The target is an OB-fold putative lipoprotein from Xanthomonadaceae.

Target sequence: MSPISTLLILAAAAHAQPPLAVDSTVLLAAYTRDADAADRRYMGQRLRVTGVVAEEPALYRRSPLLALEGTGIHDRPVAVLDPARKEELAGLRTGQQVTLDCLGNGHVSSTPMLKNCTLVHTAP

Starting minibinder: MKEELDEFEWAGLLNYYYREGDTYYIEARDKDDPDKIIYTIAMEKGSKEVKKVTEEDEEIFAKQKSIVIAALALEQ

Predicted starting complex, target first:
């Protein structure tokens, strides 16, 4: 009688799941409508965020901070990049479209926060 | 007792971060007139809300709100 082997086929997640694509304006609108629901959808998720650079980049404790356009001048998602990546922001300008890979990081006063962001693409 | 945390210059303002007890503050001053406070915001430790402590120039604060809130959140 052949032994019965328990075959546990775990599909190895050796390749990363594709990030959830979202526009910065959509992200803001979700947090404005219902921040708790938005956190359930986006917080801790890998996000590919496309948006327009709304302000000159800021450096805070060597971390680049990049505000993306939302639906108005007050409410903009903010992407935080690793300090080692500050040189990638040197050429960015207000009005330039960018695509970032980030982790969703909740919100403060309905301002969506993104962390561990890396620049994927810029459009001239 | 105030504990000074950091400072940064952005968008023509000098931003001073400090903590007093469990409250974190950003005090923004005019770069060209540092005695002039433009706004002060506060955030309690563990809170997801900020409040504006002074309203010297609402339009300037509105334009910079997202960046200064993000900076304040990083100190938590």
């Amino acid at each position: 009688m052949s032994p019965i082997s328990t075959l546990l086929i775990l599909a190895a997640a050796a390749h990363a799941q594709p990030p959830l694509a979202v526009d910065s304006t959509v992200l803001l609108a979700a947090y404005t409508r219902d921040a708790d629901a938005a956190d359930r959808r986006y917080m801790g998720q890998r996000l590919r965020v496309t948006g327009v650079v709304a302000e000159e980049p800021a450096l805070y404790r060597r971390s680049p901070l990049l505000a993306l356009e939302g639906t108005g001048i007050h409410d903009r998602p903010v992407a935080v990049l690793d300090p080692a990546r500050k040189e990638e922001l040197a050429g960015l300008r207000t009005g330039q479209q960018v695509t970032l890979d980030c982790l969703g990081n909740g919100h403060v006063s309905s301002t969506p926060m993104l962390k561990n962001c890396t620049l994927v693409h810029t459009a001239p | 007792m105030k504990e000074e945390l950091d400072e940064f210059e952005w968008a023509g303002l000098l931003n001073y971060y400090y903590r007093e007890g469990d409250t974190y503050y950003i005090e923004a001053r005019d770069k060209d007139d540092p005695d002039k406070i433009i706004y002060t915001i506060a955030m309690e430790k563990g809170s997801k809300e900020v409040k504006k402590v002074t309203e010297e120039d609402e339009e300037i604060f509105a334009k910079q709100k997202s960046i200064v809130i993000a900076a304040l959140a990083l100190e938590q």

All structures and binding outcomes here were predicted by computation, and none was measured in an assay.

## Mutant 1: Trp10Tyr

In our computational screen, Trp10Tyr was predicted to leave binding unchanged from the starting design, our initial baseline. On the binder's first strand, Trp10 lay against target Glu55, Glu56 and Ala58 and hydrogen-bonded to the Glu56 backbone. Tyrosine kept that bond and the Ala58 packing, and hydrogen-bonded to Glu55, apparently an even trade.

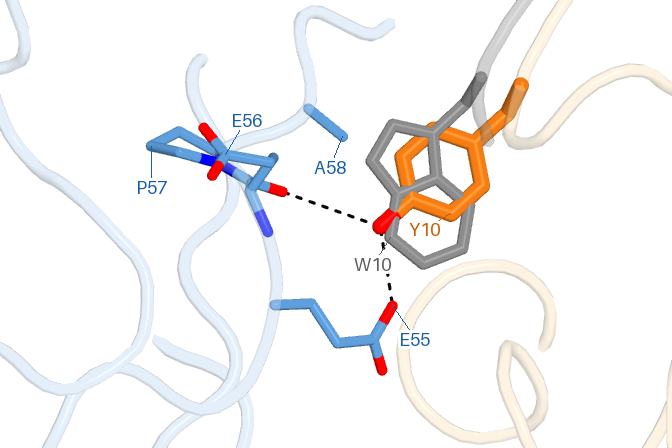
Trp10Tyr, with the old side chain in gray, the new one in orange and target Glu55, Glu56, Pro57 and Ala58 in blue. Only one of the repeated predictions is pictured each time, with dashes for its possible hydrogen bonds; some don't hold up in repeat predictions, and the text doesn't count them.

## Mutant 2: Ala11Arg

Ala11Arg on the binder sent predicted binding far below the baseline. The backbone of this loop alanine had hydrogen-bonded to target Glu56, and the mutant could not be placed reliably. Arginine might seem suited to the nearby target glutamates, but its bulk may not have fitted.

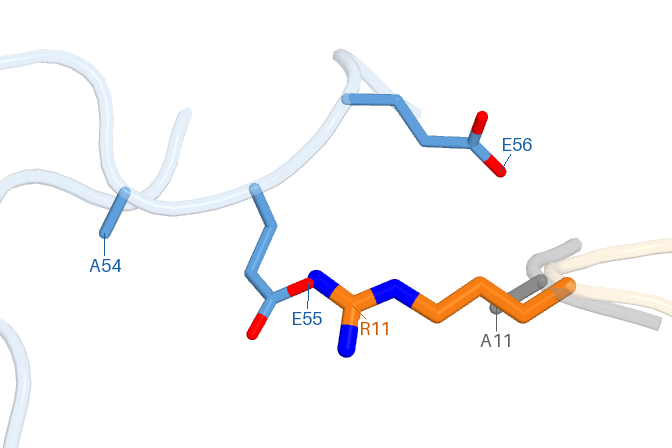
Ala11Arg laid onto the earlier design's pose, with target Ala54, Glu55 and Glu56.

## Mutant 3: Ala70Glu + Ala71Leu

Modelled affinity following Ala70Glu + Ala71Leu fell sharply, and no convincing complex emerged. In the binder's helix, Ala70 had rested on target Val78 and Met113, and Ala71 on target Tyr60. Burying a carboxylate against hydrophobic residues is usually costly, though this pair alone could not assign the blame.

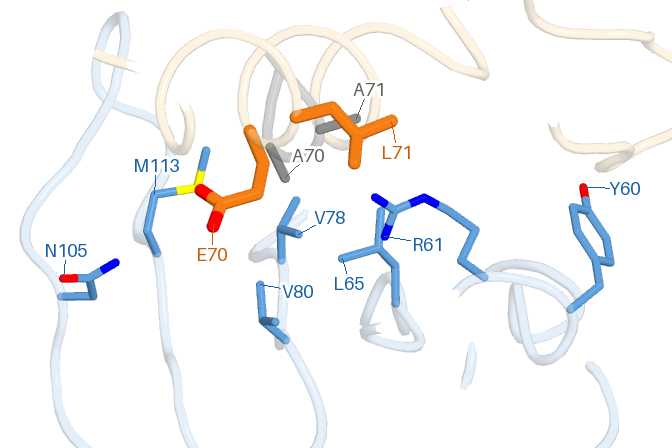
Ala70Glu + Ala71Leu, with target residues including Tyr60, Leu65, Val78 and Met113.

## Mutant 4: Ile69Arg

Ile69Arg was predicted to weaken binding greatly. The helix residue Ile69 had packed against target Val108, whereas the mutant had no dependable pose. A long, charged side chain was probably a poor partner for that valine.

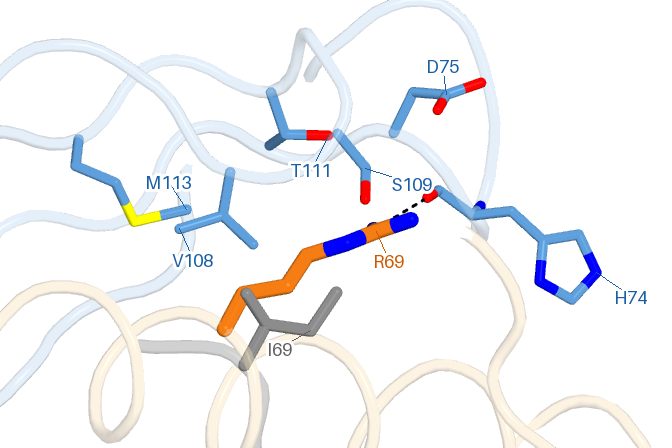
Ile69Arg, with target residues including Asp75, Val108 and Met113.

## Mutant 5: Ile69Pro

With Ile69Pro, computed binding was far down against the baseline, and the binder's placement was uncertain. Besides giving up isoleucine's fit against target Val108, proline removes a backbone hydrogen-bond donor and may have distorted the helix.

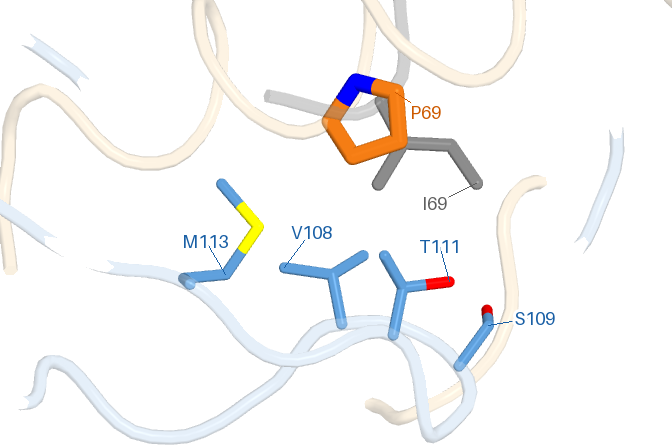
Ile69Pro, with target Val108, Ser109, Thr111 and Met113.

## Mutant 6: Trp10Tyr + Glu49Lys

Predicted affinity was maintained after Trp10Tyr + Glu49Lys. This time the tyrosine retained only its packing against target Ala58. In a binder loop, Glu49 had hydrogen-bonded to target Ser109, which lysine merely grazed, so that bond appeared dispensable.

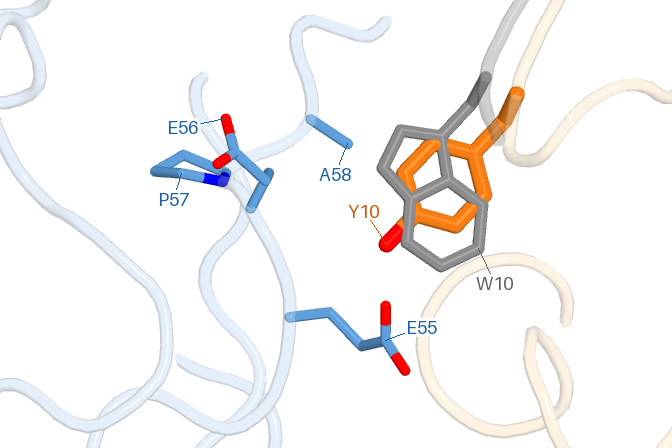
Trp10Tyr, with target Glu55, Glu56, Pro57 and Ala58.

## Mutant 7: Ser66His

The screen predicted essentially unchanged binding for Ser66His. The helix serine had leaned on target Arg76 and hydrogen-bonded to its backbone. Histidine bonded instead to the target's His74 backbone and packed against His74, Arg76 and Thr111, while binder Lys65 lost its salt bridge to target Asp75. Gains and losses may have cancelled.

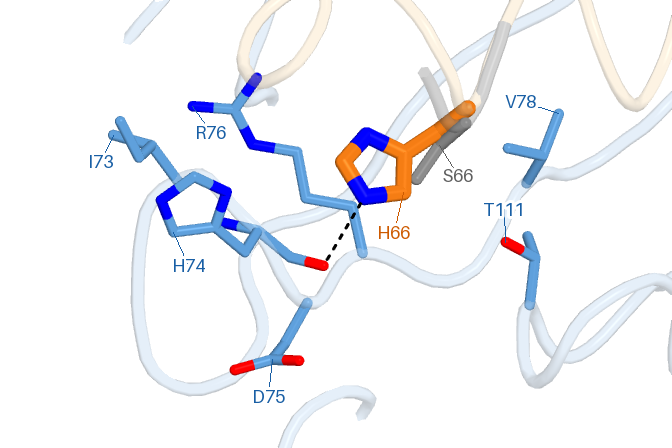
Ser66His, with target residues including His74, Asp75, Arg76 and Thr111.

## Mutant 8: Glu75Asn

Glu75Asn left modelled binding level with the baseline. Near the end of the binder's helix, Glu75 had touched target Tyr60 and Arg61, with a hydrogen bond to the first and a salt bridge to the second. Asparagine made no lasting contact. Such polar interactions may barely repay the cost of shedding water.

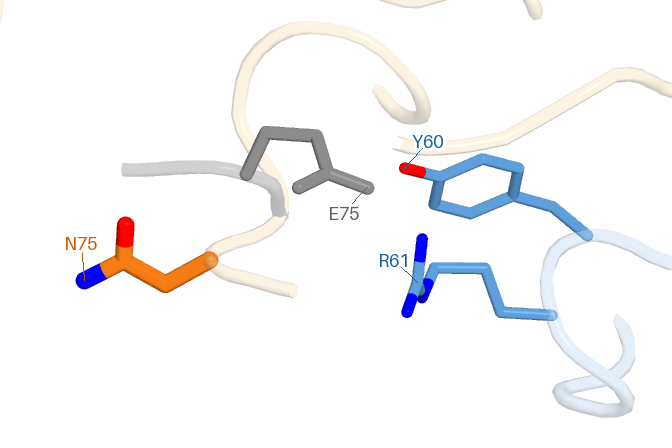
Glu75Asn, with target Tyr60 and Arg61.

## Mutant 9: Ser66Arg

Expected affinity dropped steeply following Ser66Arg. Serine's hydrogen bond to the target Arg76 backbone gave way to a complex too uncertain to interpret. Since histidine was tolerated, arginine's greater reach, or its positive charge beside Arg76, seemed a likelier cause than losing the serine.

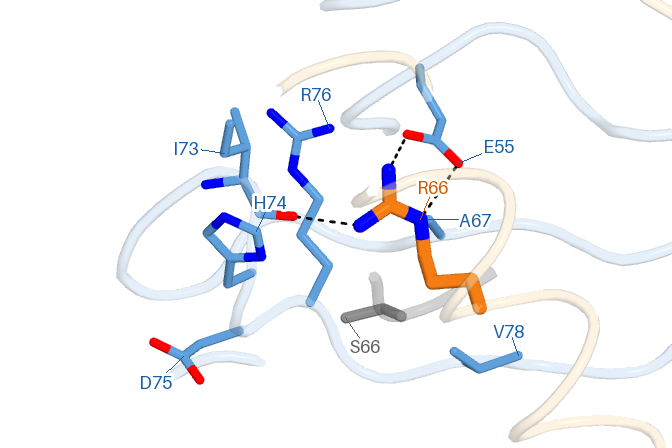
Ser66Arg, with target residues including His74, Asp75, Arg76 and Val78.

## Mutant 10: Lys2Glu + Ala11Asp

Lys2Glu + Ala11Asp was predicted to make little difference to binding. Binder position 2 had no persistent target contact with either side chain. At position 11, the backbone bond to target Glu56 disappeared and aspartate sat near the like charge of target Glu55. That this was tolerated suggested size mattered more than charge there.

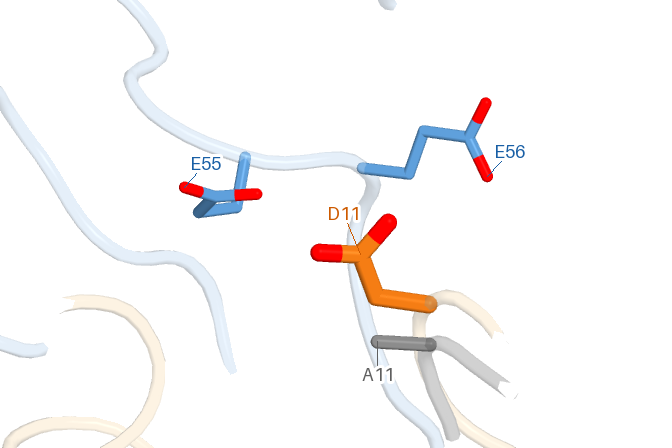
Ala11Asp, with target Glu55 and Glu56.

## Mutant 11: Asp6Trp + Ala62Leu

With Asp6Trp + Ala62Leu, computed binding stayed flat. On the binder's first strand, Asp6 had contacted target Tyr60 and Arg61 and formed a salt bridge with the latter; tryptophan kept only the Tyr60 packing. Leucine in the helix met target His74, as alanine had. Both sites seemed to have room to spare.

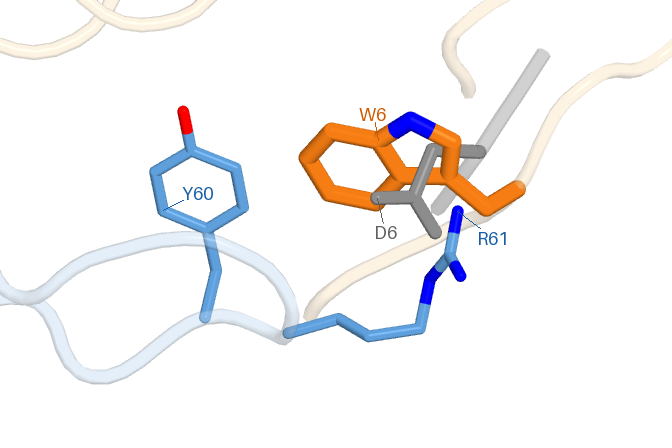
Asp6Trp, with target Tyr60 and Arg61.

## Mutant 12: Trp10Phe

Modelled affinity held steady after Trp10Phe. Phenylalanine still lay against target Glu55 and Ala58, but lost tryptophan's packing and hydrogen bond with target Glu56. Together with the tyrosine mutants, this suggested that an aromatic ring was sufficient.

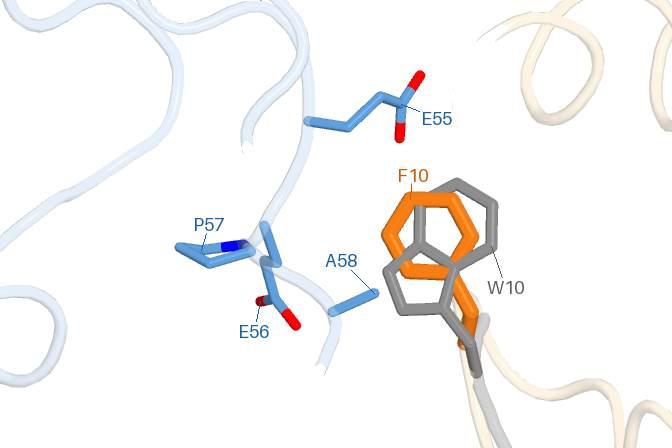
Trp10Phe, with target Glu55, Glu56, Pro57 and Ala58.

## Mutant 13: Glu49Asp

In the screen, Glu49Asp was predicted to weaken binding. One methylene shorter, aspartate scarcely reached target Ser109, glutamate's hydrogen-bond partner. Yet lysine had lost the same bond without penalty alongside Trp10Tyr, so the contacts did not fully explain the drop.

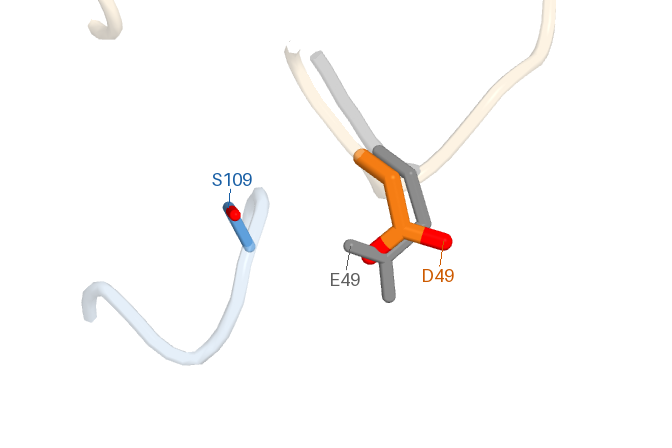
Glu49Asp, with target Ser109.

## Mutant 14: Ala71Leu

Ala71Leu alone kept predicted binding about at the baseline. Leucine preserved the contact with target Tyr60 and added target Leu65. Binder Glu75 gained a salt bridge to target Arg62 but stopped packing against target Tyr60 and Arg61, and binder Leu5 lost its backbone bond to that Arg61. The neutral result pointed to Ala70Glu as the likely problem in mutant 3.

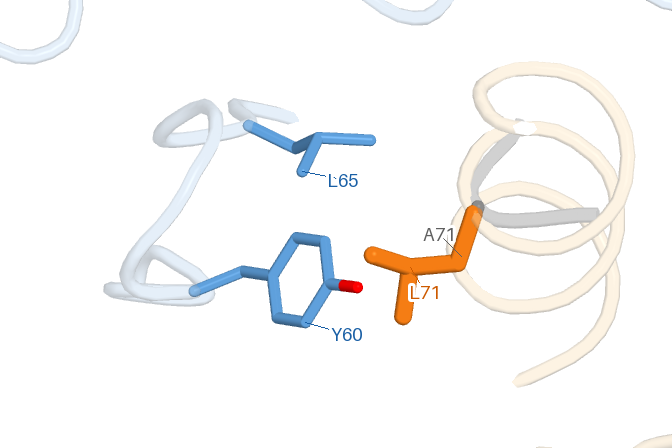
Ala71Leu, with target Tyr60 and Leu65.

## Mutant 15: Ala70Leu

Computed affinity decreased following Ala70Leu. Alanine had nestled against target Val78 and Met113, but leucine found no stable contact despite being hydrophobic. As with glutamate, the simplest reading was that a larger side chain did not fit.

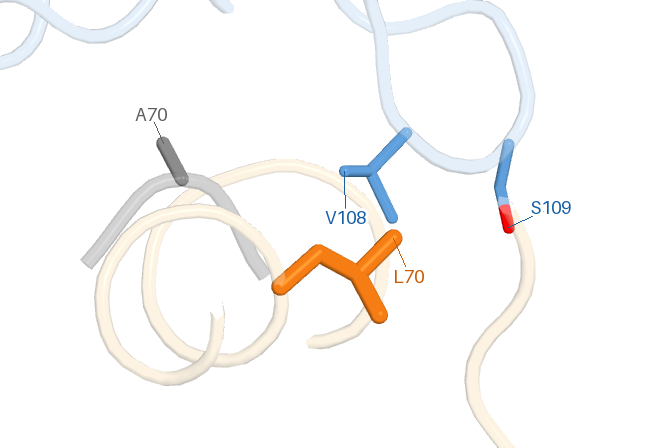
Ala70Leu, with the old binder laid onto the new pose and target Val108 and Ser109.

## Mutant 16: Ile26Ala

Ile26Ala was predicted to strengthen binding greatly, and it replaced the starting design as the baseline. Neither side chain at this third-strand position made steady contact with the target. Elsewhere, binder Asp6 gained a hydrogen bond to the backbone of target Arg61, and binder Glu75 stopped packing against that arginine. The smaller residue may have let the binder settle differently, but these modest shifts did not explain so large a gain.

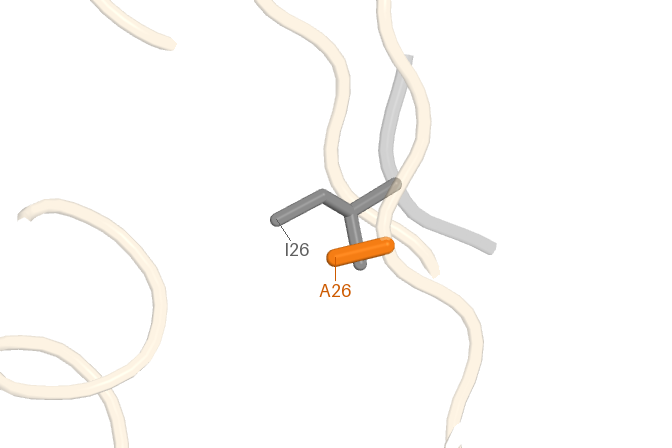
Ile26Ala, with no target residue near enough to be drawn.

## Mutant 17: Ala62Lys

Adding Ala62Lys left modelled binding flat against the new baseline, and it was not kept. Lysine lay against target His74 just as alanine and leucine had, suggesting that this helix position cared little about size or positive charge.

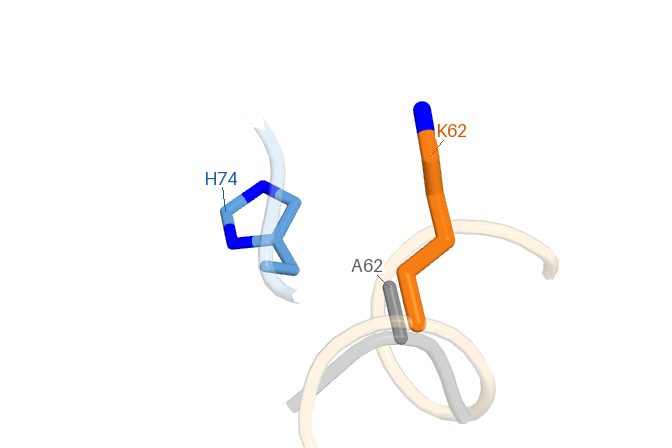
Ala62Lys, with target His74.

## Mutant 18: Asp6Asn + Tyr17Val

Predicted affinity increased over the baseline following Asp6Asn + Tyr17Val, and both mutations were kept. Asparagine still packed against target Tyr60 and Arg61 but lacked aspartate's bond to the Arg61 backbone. Valine, on the second strand, preserved tyrosine's contact with target Tyr60, while binder Leu74 lost touch with target Val80. A neutral amide or a smaller hydrophobe may have suited the surroundings of Tyr60 better, but the contacts showed no obvious gain and neither mutation was tried alone.

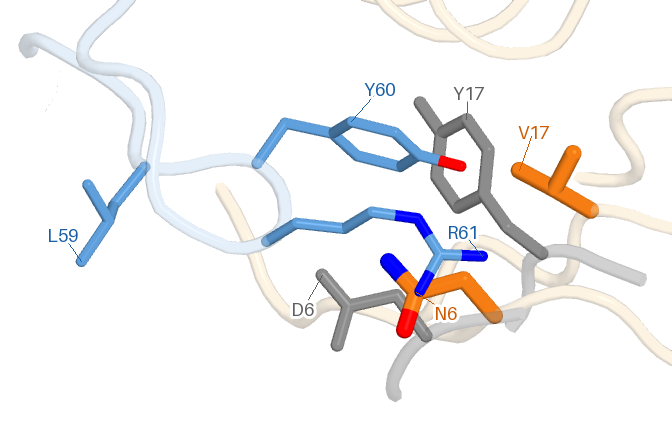
Asp6Asn + Tyr17Val, with target Leu59, Tyr60 and Arg61.

## What this target wants

The best design carried Asp6Asn + Tyr17Val + Ile26Ala. It was predicted to bind far better than the start, with a confidently modelled interface.

Final sequence: MKEELNEFEWAGLLNYVYREGDTYYAEARDKDDPDKIIYTIAMEKGSKEVKKVTEEDEEIFAKQKSIVIAALALEQ

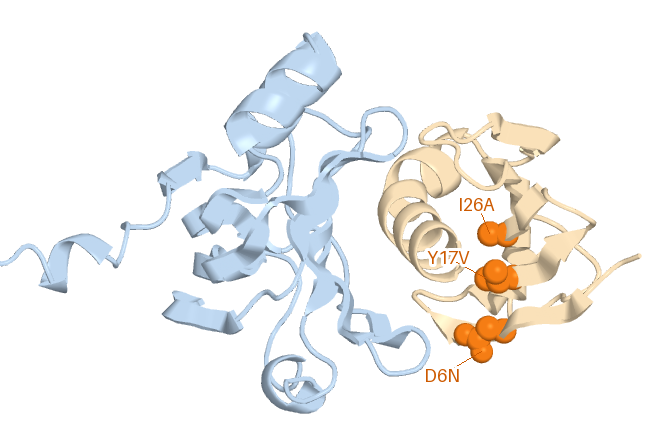
The whole final complex, with the target in pale blue, the binder in pale orange and the side chains changed by Asp6Asn + Tyr17Val + Ile26Ala as orange spheres.

In the final model, binder Asn6, Phe8, Val17, Ala71, Leu74 and Glu75 surrounded target Tyr60. The binder's helix also laid Ile67 against target Leu65, Leu66 and Ala67, Ile69 against target Val108, and Ala70 against target Val78 and Met113. Binder Met43 and Val50 added packing at Val108. Hydrogen bonds involving backbone atoms tied the binder to target Glu56, Arg61, Arg76 and Ser109.

On the binder, the predictions favor alanine at 70, a helix-compatible hydrophobe such as isoleucine at 69, serine or histidine at 66, and a compact residue at 11. All three aromatics tried served at 10, and positions 6, 62, 71 and 75 tolerated substitution. The predictions disfavor arginine at 11, 66 or 69, proline at 69, larger residues at 70 and aspartate at 49. No enlargement of a side chain improved predicted binding. The gains came from alanine at 26, outside the contact surface, and from asparagine at 6 together with valine at 17, beside target Tyr60.